Fitting a minibinder to a charged and greasy patch on a PBP domain protein

How do you grip a surface where oily side chains sit right beside charged ones? Covering a hydrophobic group is usually rewarding, but covering a charge costs energy unless a partner replaces the water it loses. Our target, a PBP domain-containing protein from Chromatiaceae, poses this problem across a patch of helices and loops. The binder has 67 residues.

Target sequence: MSCSCLHLVQAQTIIINPSVHLTCIDQNTARLLFTMRIQQWPNQEHLPVRVFVLADDNPVHREFTKTVLEIFPYQLRHVWDRQLFSGTGQVPITLTSEQEMIMSIAKTPGAIGYVSILPKNSNVYTLRLE

Starting binder: MSPVERVVAEGRARLRRQGFTERDLNMISFMYEYEVEERGPENVSFAEMQEMFEKAIQAFREEMARQ

Predicted starting complex, target first:
Amino acid sequence: MSCSCLHLVQAQTIIINPSVHLTCIDQNTARLLFTMRIQQWPNQEHLPVRVFVLADDNPVHREFTKTVLEIFPYQLRHVWDRQLFSGTGQVPITLTSEQEMIMSIAKTPGAIGYVSILPKNSNVYTLRLE
Amino acid sequence: MSPVERVVAEGRARLRRQGFTERDLNMISFMYEYEVEERGPENVSFAEMQEMFEKAIQAFREEMARQ
């Protein structure tokens, strides 16, 4: 399926490590990635998904979850907490800034995260929602 | 249509008539479906699924009130 380029520029953009060979995904797949339900990239079975997020109270995080994933931040926290307490799942790595997000995504194979501002010449790729 | 899917379909239709947006409906159904999956659909009666959907609506309303 071809990715549409006609979407308006959004405030929050999904970014991925260049090792991930995808250009777009649908919203359900994005939800599965950020709720830790997908643990290997579908197109690259030996490439683990590494999820990075900003803190729950960070405005970029709150807007990303509500507008891109279309879920509330508390819903996402609930899912992660349940996975942590069950001992059967993983939780994302929480970072302190968008600068740290870009650096972590750039250096980590299989990494995915988001930013509101992506500087030119960053060593990450964007992933569009189709 | 499975019981889980029927509860979602009927709940979404009802809420849509009340003026909820598709975004609202997606947020409500996400938590309902997640909770049913966590319990296992085979362990949840249809009446319990209906109650779980109503609880998801209430949680959504409480969150919107805090915004």
């Amino acid at each position: 399926m071809s990715c549409s380029c006609l979407h308006l520029v959004q405030a929050q953009t999904i970014i991925i490590n260049p090792s991930v060979h995808l250009t777009c995904i649908d919203q359900n797949t994005a939800r599965l990635l950020f709720t830790m339900r997908i643990q290997q990239w579908p197109n690259q079975e030996h490439l683990p998904v590494r999820v990075f997020v900003l803190a729950d109270d960070n405005p970029v995080h709150r807007e990303f979850t509500k507008t891109v994933l279309e879920i509330f931040p508390y819903q996402l926290r609930h899912v992660w907490d349940r996975q942590l307490f069950s001992g059967t799942g993983q939780v994302p790595i929480t970072l302190t800034s968008e600068q740290e997000m870009i650096m972590s995504i750039a250096k980590t194979p299989g990494a995915i995260g988001y930013v509101s501002i992506l500087p030119k010449n960053s060593n990450v790729y964007t992933l569009r929602l189709e | 249509m499975s019981p889980v899917e029927r509860v979602v379909a009927e709940g979404r239709a009802r809420l849509r008539r009340q003026g909820f947006t598709e975004r609202d409906l997606n947020m409500i159904s996400f938590m309902y479906e997640y909770e049913v999956e966590e319990r296992g659909p085979e362990n949840v009666s249809f009446a319990e699924m209906q109650e779980m959907f109503e609880k998801a609506i209430q949680a959504f309303r409480e969150e919107m009130a805090r915004q």

The target offers hydrophobic Ile71, Phe72 and Val79, with Lys66, Glu70, Gln75, His78 and Arg82 around them. The binder meets this patch mainly with its second and third helices. Each variant makes one edit to the baseline, meaning the best design so far. All structures and effects on binding here are computed, and none has been tested by experiment.

1. Could Gln67Glu boost the binder's affinity for the target? No, predicted binding stays level. Gln67, at the binder's tail end, hydrogen bonds to the target's Lys66. Glutamate looks like a natural partner for lysine, yet it only grazes that residue in the model, so the hydrogen bond goes without a salt bridge to replace it.

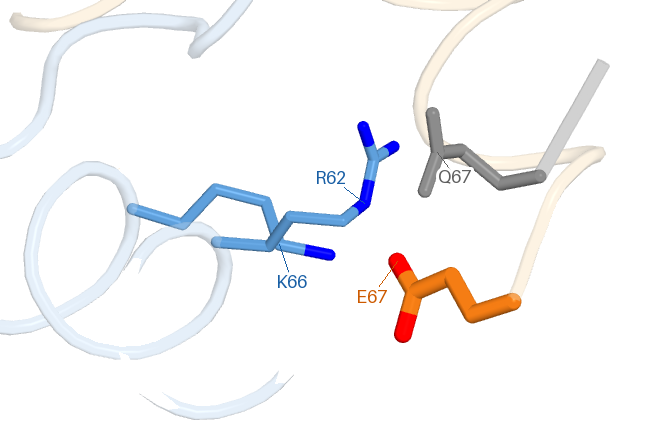
Gln67Glu near the target's Arg62 and Lys66, with the old side chain gray, the new one orange and target residues blue. Each close-up shows one of several predicted models, with close polar atoms joined by dashes; only those that persist from model to model count as bonds in the text.

2. How does Asn26Val affect the favorability of binding? The prediction is essentially unchanged. Asn26, on the binder's second helix, hydrogen bonds to the target's Glu70. Valine cannot do that, and merely brushes the target's Arg31 and Glu70. The bond appears dispensable here, perhaps because water serves the glutamate just as well.

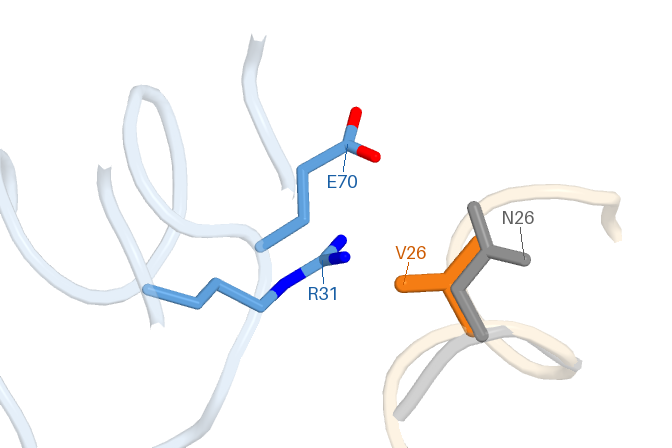
Asn26Val with the target's Arg31 and Glu70.

3. Does Glu38Gln leave the binder better or worse off than the baseline? Neither, as modeled binding is about equal. At this spot late in the second helix, both side chains rest against the target's Arg82, so the charge seems optional. Elsewhere, the binder's Met27 and Gln67 lose hold of the target's Lys66, and its Phe30 leaves the target's Gln75, at no evident net cost.

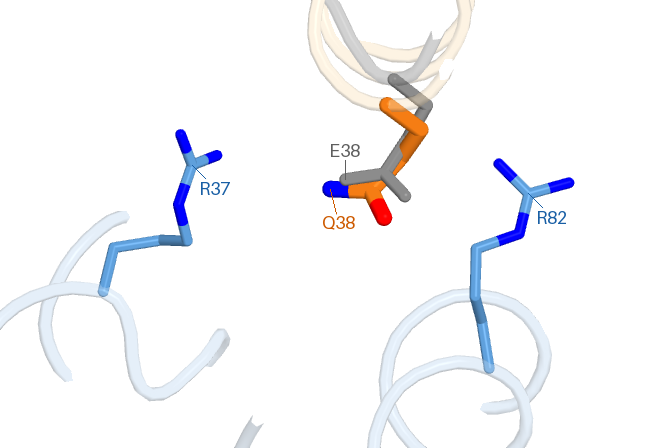
Glu38Gln with the target's Arg37 and Arg82.

4. Is the Glu37Asp variant a weaker or stronger partner? Neither, by prediction. The binder's Glu37, also on the second helix, hardly reaches the target's Arg37, whereas the shorter aspartate forms a salt bridge with it. However, the binder's Met27 and Gln67 again let go of the target's Lys66. The changes may cancel, or the new bridge may simply be worth little.

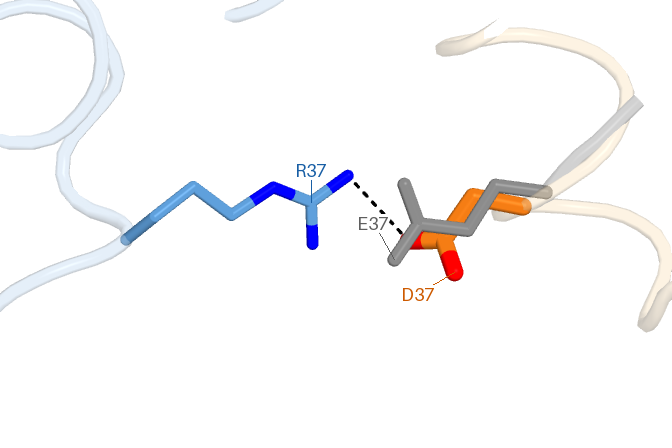
Glu37Asp with the target's Arg37.

5. Could Arg23Lys tighten binding? No, it likely stays level. Early in the second helix, Arg23 hydrogen bonds to the backbone of the target's Lys66 and lies against its Glu70. Lysine, also long and positive, does both jobs. The binder's Phe30 slips off the target's Gln75, and its Gln67 loses the bond to Lys66, without apparent harm.

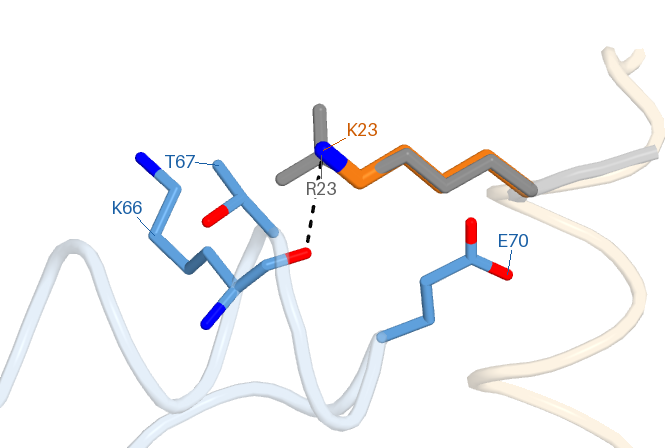
Arg23Lys with the target's Lys66, Thr67 and Glu70.

6. What does Tyr34Phe do to the energetics of binding? They are predicted to stay about the same. Tyr34, on the second helix, packs against the target's His78 and Val79, and the edit removes only its hydroxyl. That group may add little, but the variant cannot be placed reliably on the target, so this reading is tentative.

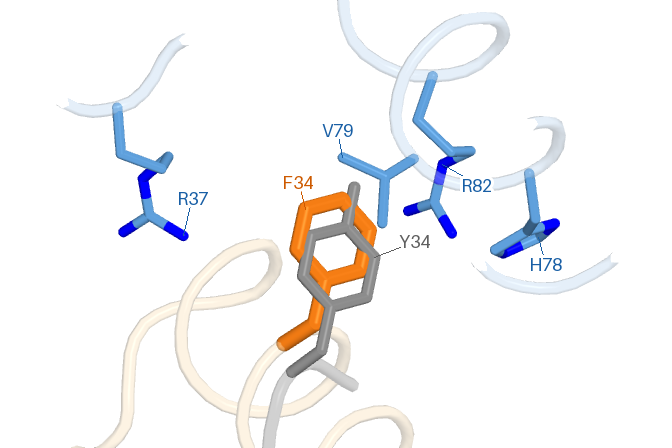
Tyr34Phe with the target's Arg37, His78, Val79 and Arg82.

7. Is binding better or worse with Glu63Gln? Better, the model predicts, and this variant becomes the baseline. Both side chains reach from the third helix to the target's Phe72 and Tyr74, so the contacts alone don't explain the gain. Plausibly, a neutral amide is cheaper than a charge to shield from water beside aromatic rings. The second helix also resettles: Asn26 gains packing with the target's Glu70, Met31 trades the target's His78 for Phe72, Phe30 leaves the target's Val79, and Met27 loses a backbone hydrogen bond to the target's Gln75.

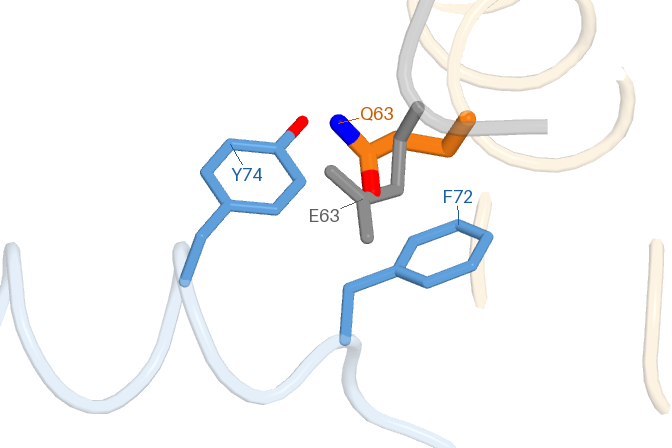
Glu63Gln with the target's Phe72 and Tyr74.

8. On this baseline, does Gln67Glu make a weaker or stronger partner? Apparently neither, going by the model. Both glutamine and glutamate only skim the target's Lys66 and Phe72. The second-helix contacts that just shifted all switch back, which suggests that they were not the source of the previous gain.

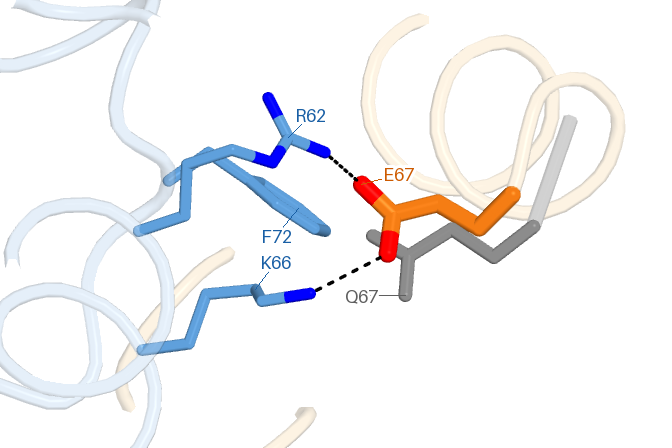
Gln67Glu with the target's Arg62, Lys66 and Phe72.

9. Could Phe60Trp raise the affinity? No, predicted binding falls sharply. Phe60, on the binder's third helix, packs ring against ring with the target's Phe72. The tryptophan variant has no dependable pose, so its contacts are unknown. The larger ring system may not fit, either against the target or among the binder's own helices.

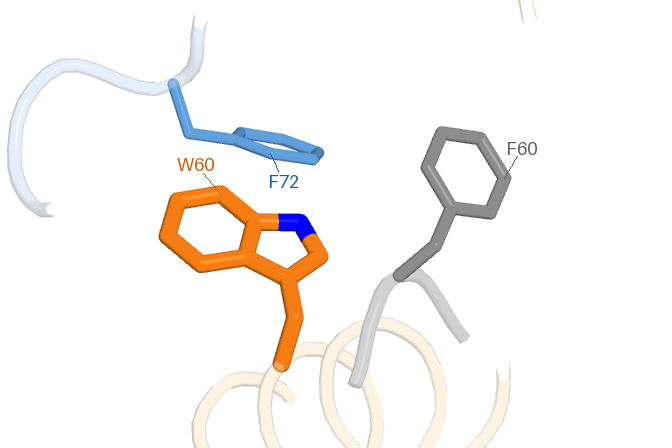
Phe60Trp overlaid on the baseline pose, with the target's Phe72.

10. How does Phe60Val change the favorability of binding? It drops steeply in the prediction, again with no trustworthy pose. Valine is hydrophobic but probably too short to take over the contact with the target's Phe72. Since larger and smaller side chains both fare badly, this position seems to depend on phenylalanine's particular size and shape.

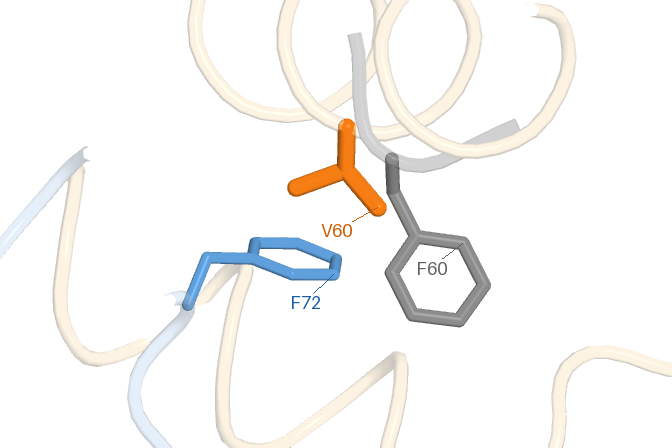
Phe60Val with the target's Phe72.

11. Does Phe30Asp leave binding better or worse? Far worse, according to the model. Phe30 sits in the middle of the second helix, nestled against the target's Thr35, Ile71 and Gln75. The variant's placement is uncertain, but aspartate would remove a broad nonpolar surface and put a charge beside isoleucine, and either could be costly.

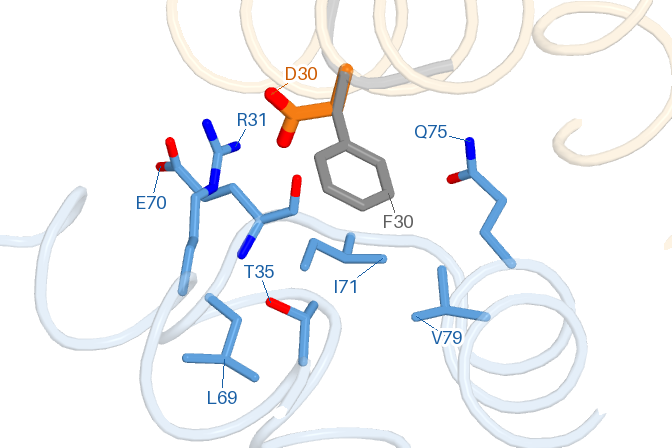
Phe30Asp overlaid on the baseline pose, with target residues including Thr35, Ile71, Gln75 and Val79.

12. Is the Met31Ile variant a weaker or stronger partner? It is predicted to be much stronger, and becomes the baseline. From the second helix, Met31 touches the target's Phe72, Tyr74 and Gln75, while isoleucine concentrates on Phe72. The binder's Phe30 regains the target's Val79, though its Tyr34 loses packing and its Glu35 a salt bridge with the target's Arg82. These contacts don't readily account for so large a gain. One possibility is that compact, branched isoleucine seats the helix better and gives up less flexibility on binding.

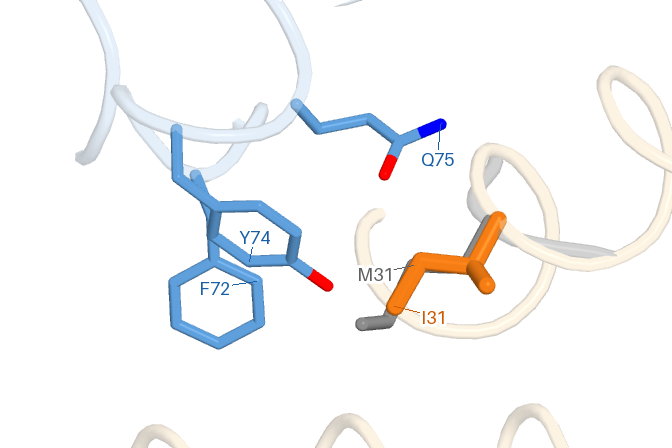
Met31Ile with the target's Phe72, Tyr74 and Gln75.

13. Could Arg17Ala strengthen binding? No, the computed affinity holds about steady. This position lies on the binder's first helix, where neither arginine nor alanine makes lasting contact with the target. Dropping a positive charge might help against an arginine-rich site, but no such benefit shows from this distance.

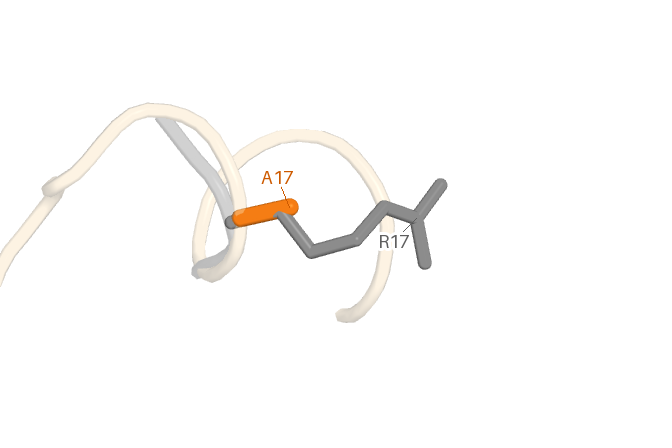
Arg17Ala, with no target residue close enough to draw.

14. How is the favorability of binding affected by Tyr34Asp? It goes up in the prediction, and the edit joins the baseline. Tyrosine packs against the target's His78 and Val79, whereas aspartate hydrogen bonds to His78 and forms a salt bridge with the target's Arg82. The binder's Glu38 gives up its own bridge to that arginine, and its Met27 leaves the target's Lys66. Given that phenylalanine made no clear difference earlier, this spot probably gains more from a well-placed acid than from a ring.

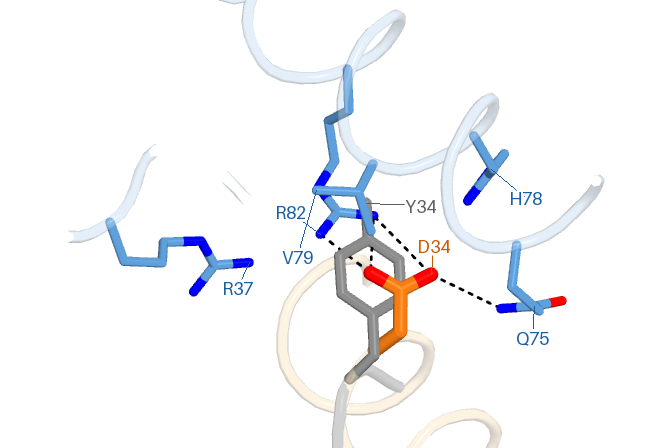
Tyr34Asp with the target's Arg37, Gln75, His78, Val79 and Arg82.

15. Is the binder better or worse with Pro3Leu? Neither, since predicted binding looks about equal. Near the start of the first helix, both proline and leucine stay clear of the target. The binder's Asp34 picks up a salt bridge with the target's Arg37, but this remote change brings no evident benefit.

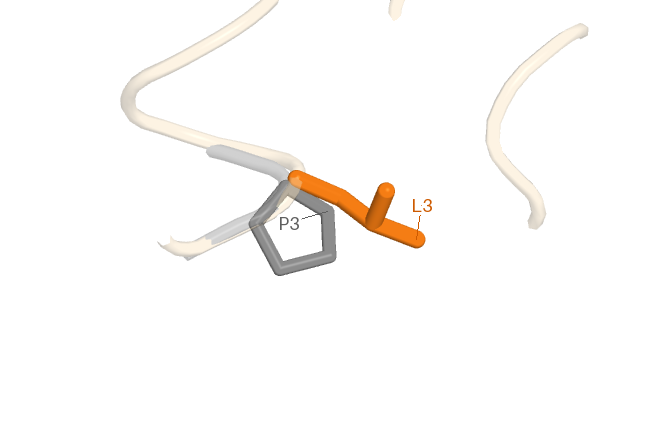
Pro3Leu, with no target residue near enough to show.

16. Does Gln67Glu now make a weaker or stronger partner? Once again, the model says neither. Here Gln67 has no persistent target contact, while glutamate does form a salt bridge with the target's Lys66. Holding a mobile chain end in place may cost about as much as the pairing earns.

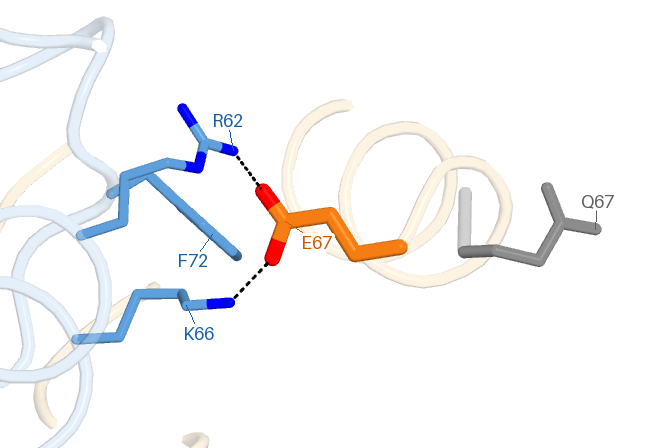
Gln67Glu beside the target's Arg62, Lys66 and Phe72.

The best design carries Met31Ile/Tyr34Asp/Glu63Gln. It is predicted to bind far better than the starting binder, and its interface is modeled with confidence.

Final binder: MSPVERVVAEGRARLRRQGFTERDLNMISFIYEDEVEERGPENVSFAEMQEMFEKAIQAFREQMARQ

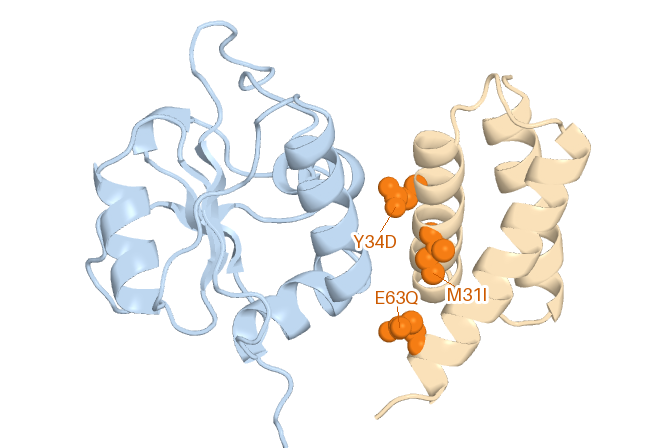
The final complex, with the target pale blue, the binder pale orange and the side chains that differ from the start as orange spheres.

So what does this target want? The predictions favor a close-fitting hydrophobic center around its Phe72. On the binder, that means phenylalanine at 60, isoleucine over methionine at 31, and neutral glutamine over glutamate at 63. The binder's Met27 and Met64 also touch that ring, though neither was varied. Next door, the binder's Phe30 covers the target's Arg31, Thr35, Ile71, Gln75 and Val79, and a large nonpolar side chain looks important there.

Beside this center, the predictions favor aspartate at binder position 34, pairing with the target's His78 and Arg82. The binder's Glu37 bridges to the target's Arg37 and Arg82 in the final model, although aspartate did about as well there earlier. Binder positions 23, 26, 38 and 67 tolerate the substitutions tried, as do 3 and 17, away from the interface.

The changes to avoid, by these predictions, are swapping the binder's Phe60 for something as bulky as tryptophan or as small as valine, and replacing its Phe30 with an acid. Extra salt bridges at the margins are expected to add little, so the modeled fit at the center deserves attention first.